# Mutations in a minibinder against a schistosome PB1 domain

An isoleucine on one strand of the target stands out in this site, because the starting binder surrounds it with side chains from two helices and a loop. The target is a PB1 domain-containing protein from Schistosomatidae, possibly represented here by a single domain, and the binder is a helical miniprotein of 74 residues.

Target sequence: MLAIKFFIYNPECSIPITYRLQWSLFKNMDWNKLIKKLHEITHKQYSGFTLTWNDGFHNCIITDVKDILRAVEYMQTKQLHHDDCLHIKVNSLPKSLPNENVFTISNSSK

Starting binder sequence: SDDFLFSKLSDNEKLALLMELFNKVRDDEELSEEARRFFRRVNRENRGKEELSVNSAAGLAMFRKLIRRYREQQ

Here is the predicted structure of the unmutated complex.
């Protein structure tokens, strides 16, 4: 396993941002640091992300670093990608959702 | 209302919002385990599908729990 590739899909652009994380650096990554890094890469334009990987049969939502470690193990066993990297799709949640007040105190509640 | 706003979101938007709320309340171990079970259930229910969909009732129930906990921390 050489690296983990994150394909970060921007609703405003058809070409995803590719972020490559060396496997040796990922071993010390925790979930909060990963999410923080995604916000940095996207210049804090988005309110959140959904991470998925494909096991050859379906898209699987990733909820923690352990899910990523399991995905790496699975791909190494199955030799799924020619580039020896785990591919993670990142879908971004725009900040301009119908009511930005979900994350703030809202004056629109009545 | 929060329920109405959530119901108007696409399934991808619902999942992203639920995930972001989950990220903000991960220090609550019991709720976090419930949220992980919810996402694992979504994975199971979407086997063989190209696009993920969310059961509306289950999604809304999870949203209510996560948003309540998030707002308590404010």
């Amino acid at each position: 396993m050489l690296a983990i590739k994150f394909f970060i899909y921007n609703p405003e652009c058809s070409i995803p941002i590719t972020y490559r994380l060396q496997w040796s650096l990922f071993k010390n990554m925790d979930w909060n640091k990963l999410i923080k890094k995604l916000h940095e890469i996207t210049h804090k334009q988005y309110s959140g992300f959904t991470l998925t990987w494909n096991d050859g049969f379906h898209n699987c939502i990733i909820t923690d670093v352990k899910d990523i470690l399991r995905a790496v193990e699975y791909m190494q066993t199955k030799q799924l990608h020619h580039d020896d990297c785990l591919h993670i799709k990142v879908n971004s949640l725009p900040k301009s959702l119908p009511n930005e007040n979900v994350f703030t105190i809202s004056n629109s509640s009545k | 209302s929060d329920d109405f706003l959530f119901s108007k979101l696409s399934d991808n938007e619902k999942l992203a919002l639920l995930m972001e709320l989950f990220n903000k309340v991960r220090d609550d171990e019991e709720l976090s385990e419930e949220a992980r079970r919810f996402f694992r259930r979504v994975n199971r229910e979407n086997r063989g599908k190209e696009e993920l969909s969310v059961n509306s009732a289950a999604g809304l129930a999870m949203f209510r729990k996560l948003i309540r906990r998030y707002r308590e921390q404010q």

The isoleucine is target Ile61. Beside it lie target Asn59, Thr63 and Trp31, and the binder's second helix extends across target Gly48, Thr50 and Leu93 toward Phe103. All structures and effects on binding described here come from computational prediction, and none has been measured. Each mutant is compared with its parent, the best design up to that point, and every mutation is in the binder.

## Glu50→Ile

The binder bearing Glu50→Ile is predicted to engage the target far less tightly than the parent does. Glu50 lies in a binder loop, and its backbone forms a hydrogen bond with target Asn59. The mutant has no reliable pose. Isoleucine could in principle make the same bond, so the contact does not explain the result, although a β-branched residue may suit the loop's shape poorly. Glu50 is kept.

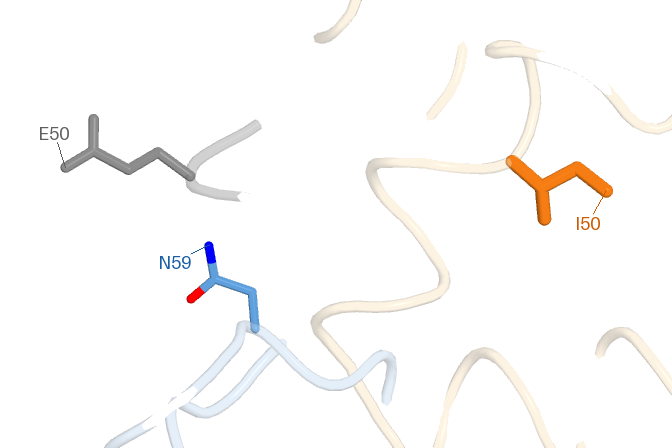
Glu50→Ile near target Asn59, with the mutant laid onto the parent's pose, the old side chain in gray, the new one in orange and target residues in blue. Each close-up shows one of several predicted models, with close polar atoms joined by dashes; the discussion ignores those that don't recur across predictions.

## Leu52→Ala

The Leu52→Ala change seems to hurt predicted binding. Leu52, in the same loop, rests against target Ile61, and with alanine the model cannot place the binder with confidence. A methyl group is probably too short to supply the nonpolar cover that leucine gives this residue. The parent is unchanged.

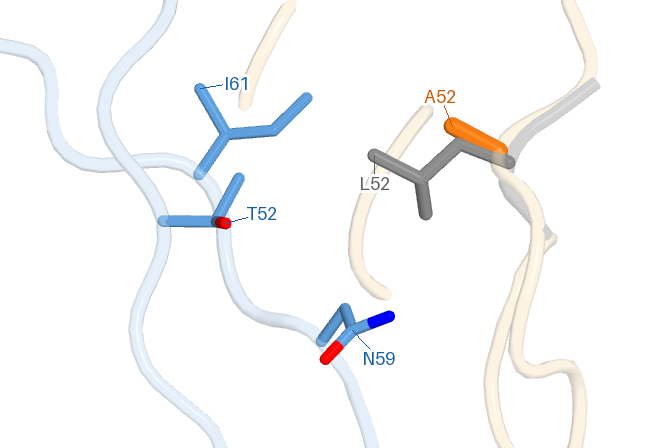
Leu52→Ala with target Thr52, Asn59 and Ile61.

## Arg36→Lys

The helix 3 mutation Arg36→Lys is predicted to strengthen binding to the target. Arginine only grazes target Thr63 and Asp64, whereas lysine forms a salt bridge with Asp64. Elsewhere, binder Arg71 gains contact with target Ile105. Both side chains are positive, so the benefit presumably comes from geometry, with the compact amine fitting beside the carboxylate more readily. This mutant becomes the parent.

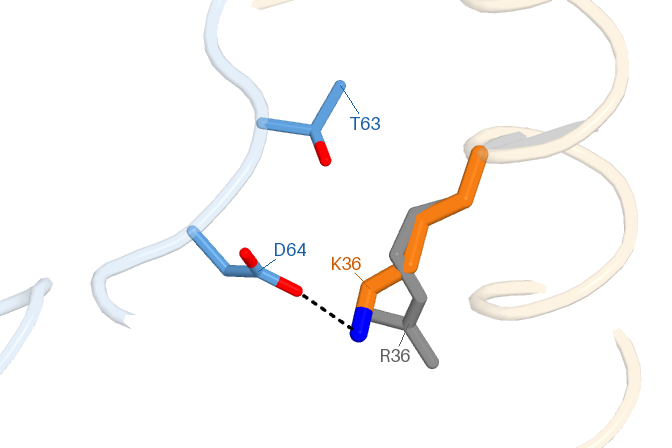
Arg36→Lys with target Thr63 and Asp64.

## Glu13→Gln + Glu20→Gly + Ile67→Leu

For Glu13→Gln + Glu20→Gly + Ile67→Leu, the model expects binding to rise. In helix 2, Gln13 keeps the contact with target Leu93 while shedding a charge. Glu20 lies against target Ser47, Gly48 and Phe103, whereas Gly20 only brushes Ser47, Gly48 and Ile105. In helix 4, Leu67 gives up the contact that isoleucine makes with target Val102.

The surrounding packing also changes. Binder Leu5 and Phe63 reach target Phe103, and binder Met19 reaches target Phe49, while binder Phe63 leaves Val102 and binder Arg71 leaves Ile105. Removing acidic groups from a largely uncharged surface may let helix 2 settle more comfortably, but no single mutation can be credited. All three are carried forward.

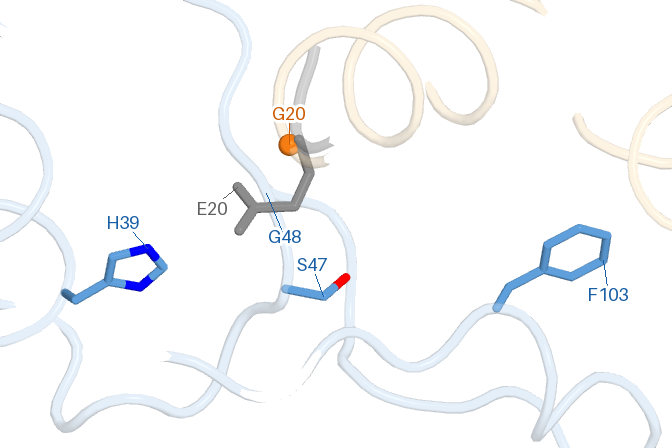
Glu20→Gly with target His39, Ser47, Gly48 and Phe103.

## Arg26→Lys

For the Arg26→Lys mutant, the predicted strength of binding shrinks sharply. Arg26, in the loop after helix 2, lies against target Trp31 and donates a hydrogen bond to the backbone of target Thr63. With lysine, no dependable pose emerges. Positive charge alone appears insufficient: the flat guanidinium group can meet an aromatic ring and a backbone carbonyl at once, which lysine does less well. Arg26 is kept.

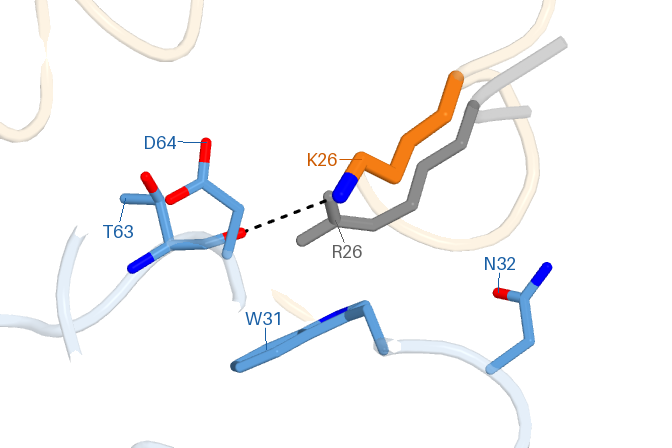
Arg26→Lys with target Trp31, Asn32, Thr63 and Asp64.

## Lys24→Leu

On this prediction, Lys24→Leu would make binding weaker. In the parent, Lys24 on helix 2 touches target Ile105, but leucine makes no lasting contact with the target. The longer, more flexible lysine probably spans a gap that leucine cannot, so the added hydrophobicity finds no partner. The mutation is dropped.

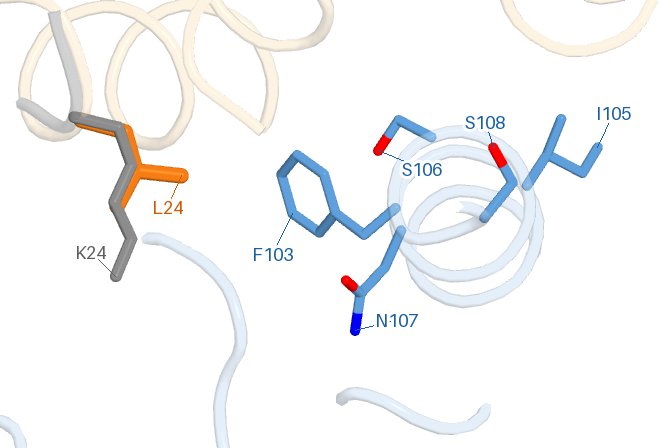
Lys24→Leu with target Phe103, Ile105, Ser106, Asn107 and Ser108.

## Asp2→Met + Met19→Tyr + Asn23→Trp

The binder bearing Asp2→Met + Met19→Tyr + Asn23→Trp is expected to engage the target much less tightly than the parent does. In helix 1, Met2 packs against target Phe103, which aspartate hardly reaches. In helix 2, Tyr19 trades methionine's contacts with target Phe49 and Thr63 for Thr50, Leu51 and Ile61, and hydrogen bonds to the backbone of Leu51 and Ile62. Trp23 loses asparagine's hydrogen bond to target Trp31, spreads across Ile35, Ser47 to Phe49 and Leu93, and bonds to the Phe49 backbone.

These new contacts belong to a shifted pose, in which binder Gln13 and Ala16 leave target Leu93 and the Ala16 backbone loses its bond to target Thr50. The bulky rings may push helix 2 out of place, though the mutations cannot be separated. None is kept.

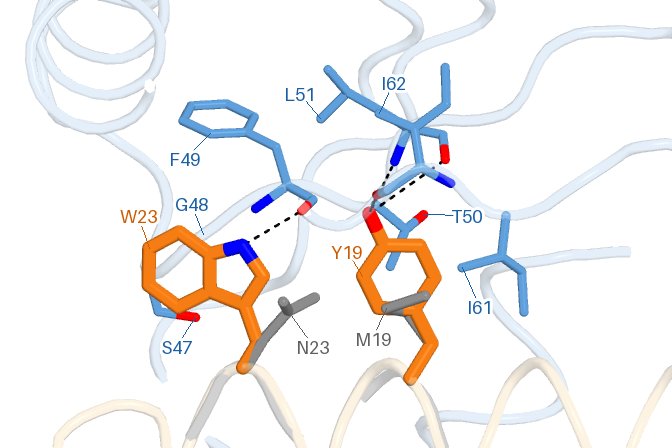
Met19→Tyr and Asn23→Trp with target Ser47 to Leu51, Ile61 and Ile62, with the parent laid onto the mutant's pose.

## Ala16→Leu + Arg26→Gln + Lys36→Arg

The Ala16→Leu + Arg26→Gln + Lys36→Arg change seems to weaken binding in the model. The pose shifts, and Leu16 only skims target Ile105 and Ser106, losing alanine's contacts with Thr50 and Leu93. Gln26 keeps neither of arginine's contacts with target Trp31 and Thr63. Arg36 touches target Thr63 but lacks the salt bridge to Asp64. The single mutations at 26 and 36 suggest that both changes contribute, which leaves the effect of Leu16 unresolved. The parent stays.

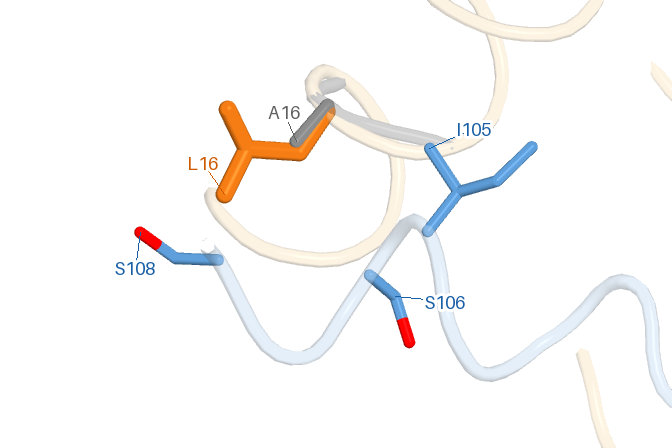
Ala16→Leu with target Ile105, Ser106 and Ser108, with the parent laid onto the mutant's pose.

## Val42→Lys

The helix 3 mutation Val42→Lys is predicted to weaken binding to the target greatly. Valine is part of the nonpolar shell around target Ile61, which lysine scarcely contacts. The binder moves, losing the bond from its Ala16 backbone to target Thr50 and the packing of its Leu17 on target Leu93. A long, charged side chain is probably hard to accommodate in this cluster. Val42 is kept.

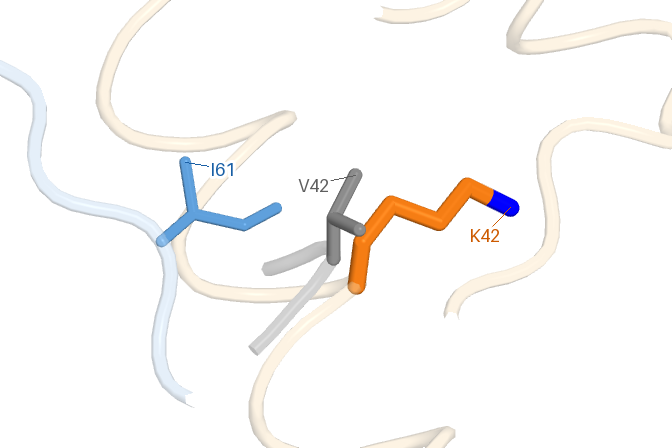
Val42→Lys with target Ile61.

## Asn43→Arg

For Asn43→Arg, the model expects binding to fall steeply. Asn43, on helix 3, sits against target Cys60 and Ile61 and hydrogen bonds to the Ile61 backbone. The mutant yields no trustworthy pose. A short amide is well suited to pairing with the exposed backbone of a strand, and arginine is probably too long to do so from here. The parent is retained.

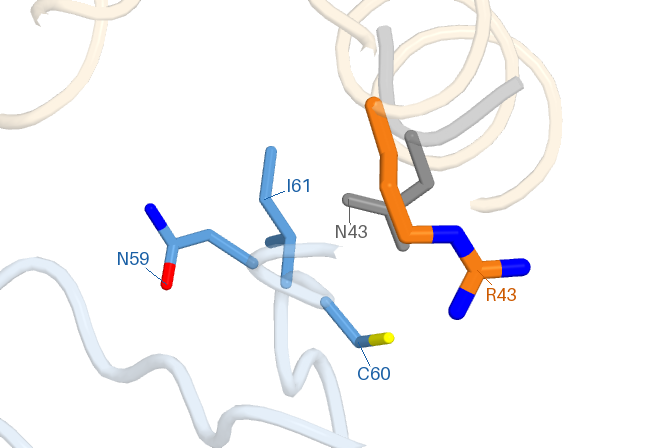
Asn43→Arg with target Asn59, Cys60 and Ile61.

## Leu5→Arg

For the Leu5→Arg mutant, the computed strength of binding shrinks markedly. Leu5, on helix 1, contacts target Glu100, Val102 and Phe103, and arginine retains only Val102, forming no salt bridge with Glu100. Binder helix 2 also loses its contacts with target Leu93 through Gln13 and Leu17, and its bond to target Thr50. A nonpolar residue at position 5 may help seat this end of the binder. Leu5 is kept.

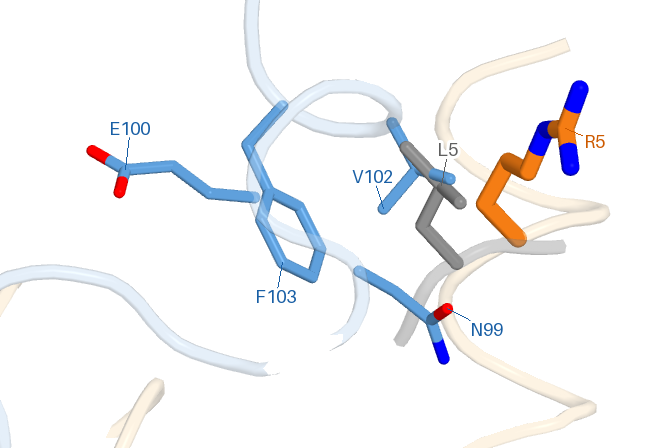
Leu5→Arg with target Asn99, Glu100, Val102 and Phe103.

## Ala16→Ile

On this prediction, Ala16→Ile would make binding stronger. Alanine touches target Leu93 and bonds through its backbone to target Thr50. Isoleucine no longer shows that bond, but packs across target Gly48, Phe49, Thr50, Asn91, Ser92 and Leu93. It seems to fill space over these strands that alanine leaves empty, outweighing the lost contacts of binder Leu5 with target Phe103 and binder Leu17 with target Leu93. Leucine does not settle here in the earlier triple mutant, which could reflect either its shape or the accompanying mutations. The Ile16 mutant becomes the parent.

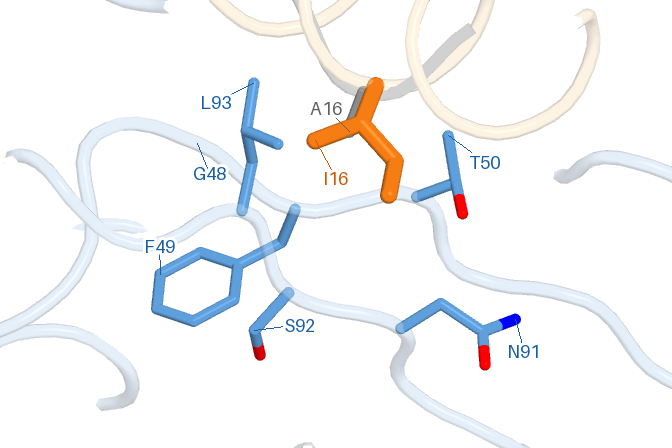
Ala16→Ile with target Gly48, Phe49, Thr50, Asn91, Ser92 and Leu93.

## Glu29→Lys

The binder bearing Glu29→Lys is predicted to engage the target about as tightly as the parent does. Position 29, on helix 3, makes no persistent contact with the target as either residue, which probably explains why reversing its charge matters so little. The parent keeps Glu29.

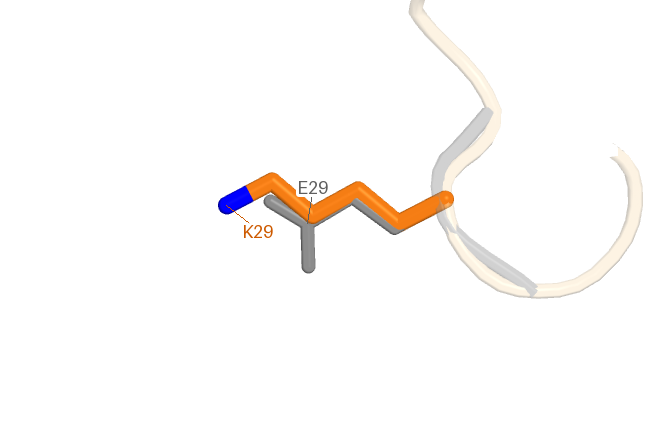
Glu29→Lys, with no target residue close enough to be drawn.

## Leu5→Gln

The Leu5→Gln change seems to hurt predicted binding severely. Leucine packs against target Val102 in this parent, and glutamine makes only glancing contact. Binder Ile16 also pulls away from target Phe49, Thr50 and Asn91, and a new salt bridge between binder Arg40 and target Asp67 does not compensate. Since neutral glutamine fares poorly just as arginine does, the likely cause is the loss of hydrophobic character at position 5. The mutation is dropped.

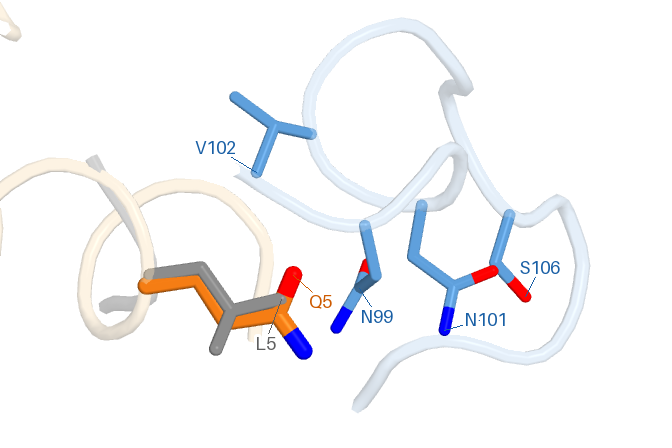
Leu5→Gln with target Asn99, Asn101, Val102 and Ser106.

## Leu52→Tyr

The loop mutation Leu52→Tyr is predicted to weaken binding to the target substantially. Where leucine fits against target Ile61, tyrosine leaves the model without a settled pose. Taken with the alanine mutant, this suggests a space that suits a medium aliphatic side chain and is too tight for a hydroxyl-bearing ring. Leu52 is kept.

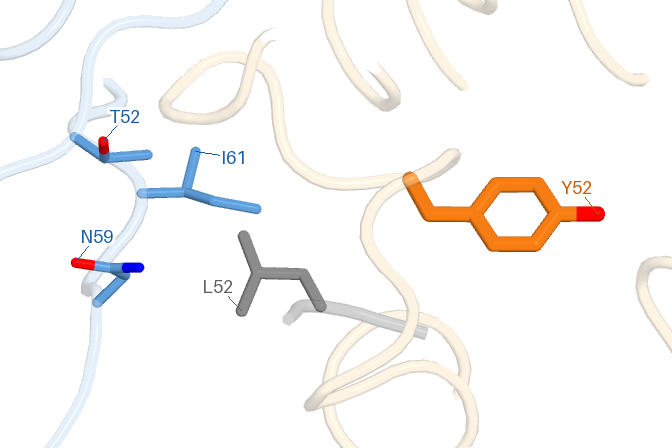
Leu52→Tyr with target Thr52, Asn59 and Ile61, with the mutant laid onto the parent's pose.

## Leu9→Met + Arg26→Asp + Glu50→Tyr

For Leu9→Met + Arg26→Asp + Glu50→Tyr, the model expects binding to fall a long way. All three positions lie in loops, and the mutant cannot be placed reliably. Leu9 has no stable target contact in the parent, whereas Arg26 engages target Trp31 and Thr63, and the Glu50 backbone bonds to target Asn59. Aspartate lacks arginine's reach and hydrogen bond donors, and would bring negative charge near target Asp64. Positions 26 and 50 are each sensitive when mutated alone, so either could account for the result. The parent stays.

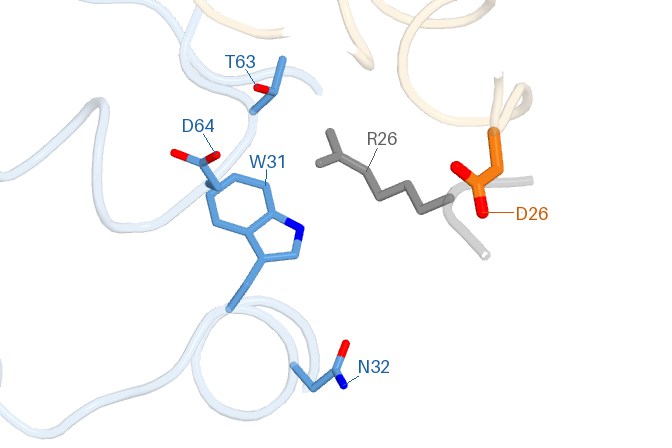
Arg26→Asp with target Trp31, Asn32, Thr63 and Asp64.

## Leu15→Ile + Met19→Arg + Arg71→His

For the Leu15→Ile + Met19→Arg + Arg71→His mutant, the modelled strength of binding shrinks drastically. In the parent, Leu15 and Met19 on helix 2 cover target Ile61 and Thr63, respectively, while Arg71 on helix 4 only brushes target Asn107. No credible pose results. Burying a charge at position 19 is a plausible cause, as is the altered branching at 15, but neither is tested alone. None is kept.

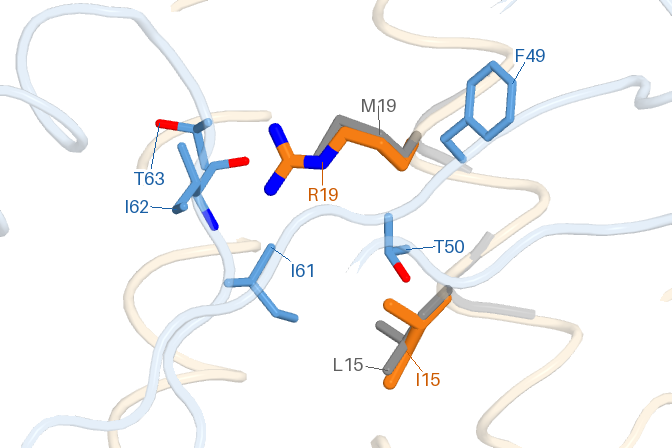
Met19→Arg and Leu15→Ile with target Phe49, Thr50, Ile61, Ile62 and Thr63, with the mutant laid onto the parent's pose.

## The resulting design

The best design overall carries Glu13→Gln + Ala16→Ile + Glu20→Gly + Arg36→Lys + Ile67→Leu. It is predicted to bind far better than the starting binder, and its interface is modelled with confidence.

Final binder sequence: SDDFLFSKLSDNQKLILLMGLFNKVRDDEELSEEAKRFFRRVNRENRGKEELSVNSAAGLAMFRKLLRRYREQQ

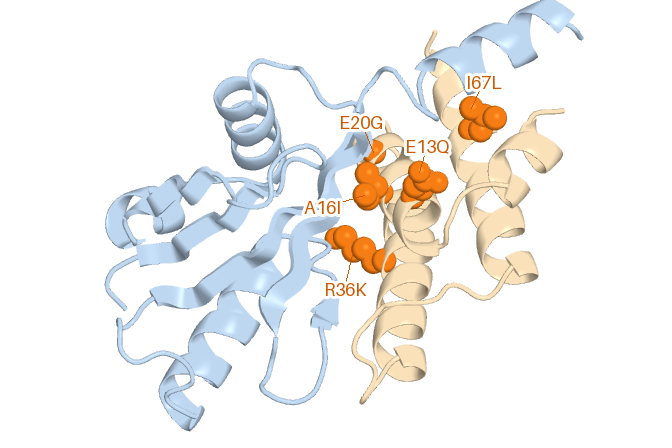
The final complex, with the target in pale blue, the binder in pale orange and the side chains that differ from the start as orange spheres.

## What the predictions favor

The predictions favor a close-fitting nonpolar shell around target Ile61, made by binder Leu15, Phe39, Val42 and Leu52. They also favor isoleucine at binder position 16, over the target strands bearing Thr50 and Leu93, and leucine at position 5, against target Val102.

The preferred polar residues are specific. Binder Asn43 pairs with the target Ile61 backbone, Arg26 bridges target Trp31 and the Thr63 backbone, and Lys36 meets target Asp64. Exchanging arginine and lysine matters at both 26 and 36, in opposite directions. Binder Glu50, whose backbone bonds to target Asn59, is best retained, as is Lys24, while Gln13, Gly20 and Leu67 are supported only as a set.

The predictions disfavor polar or charged residues at binder position 5, lysine at 42, arginine at 43, and a much smaller or larger side chain at 52. Large aromatics at 19 and 23 also look risky, though they are tested only in combination: extra contacts appear to be worth little when they come with a displaced helix 2.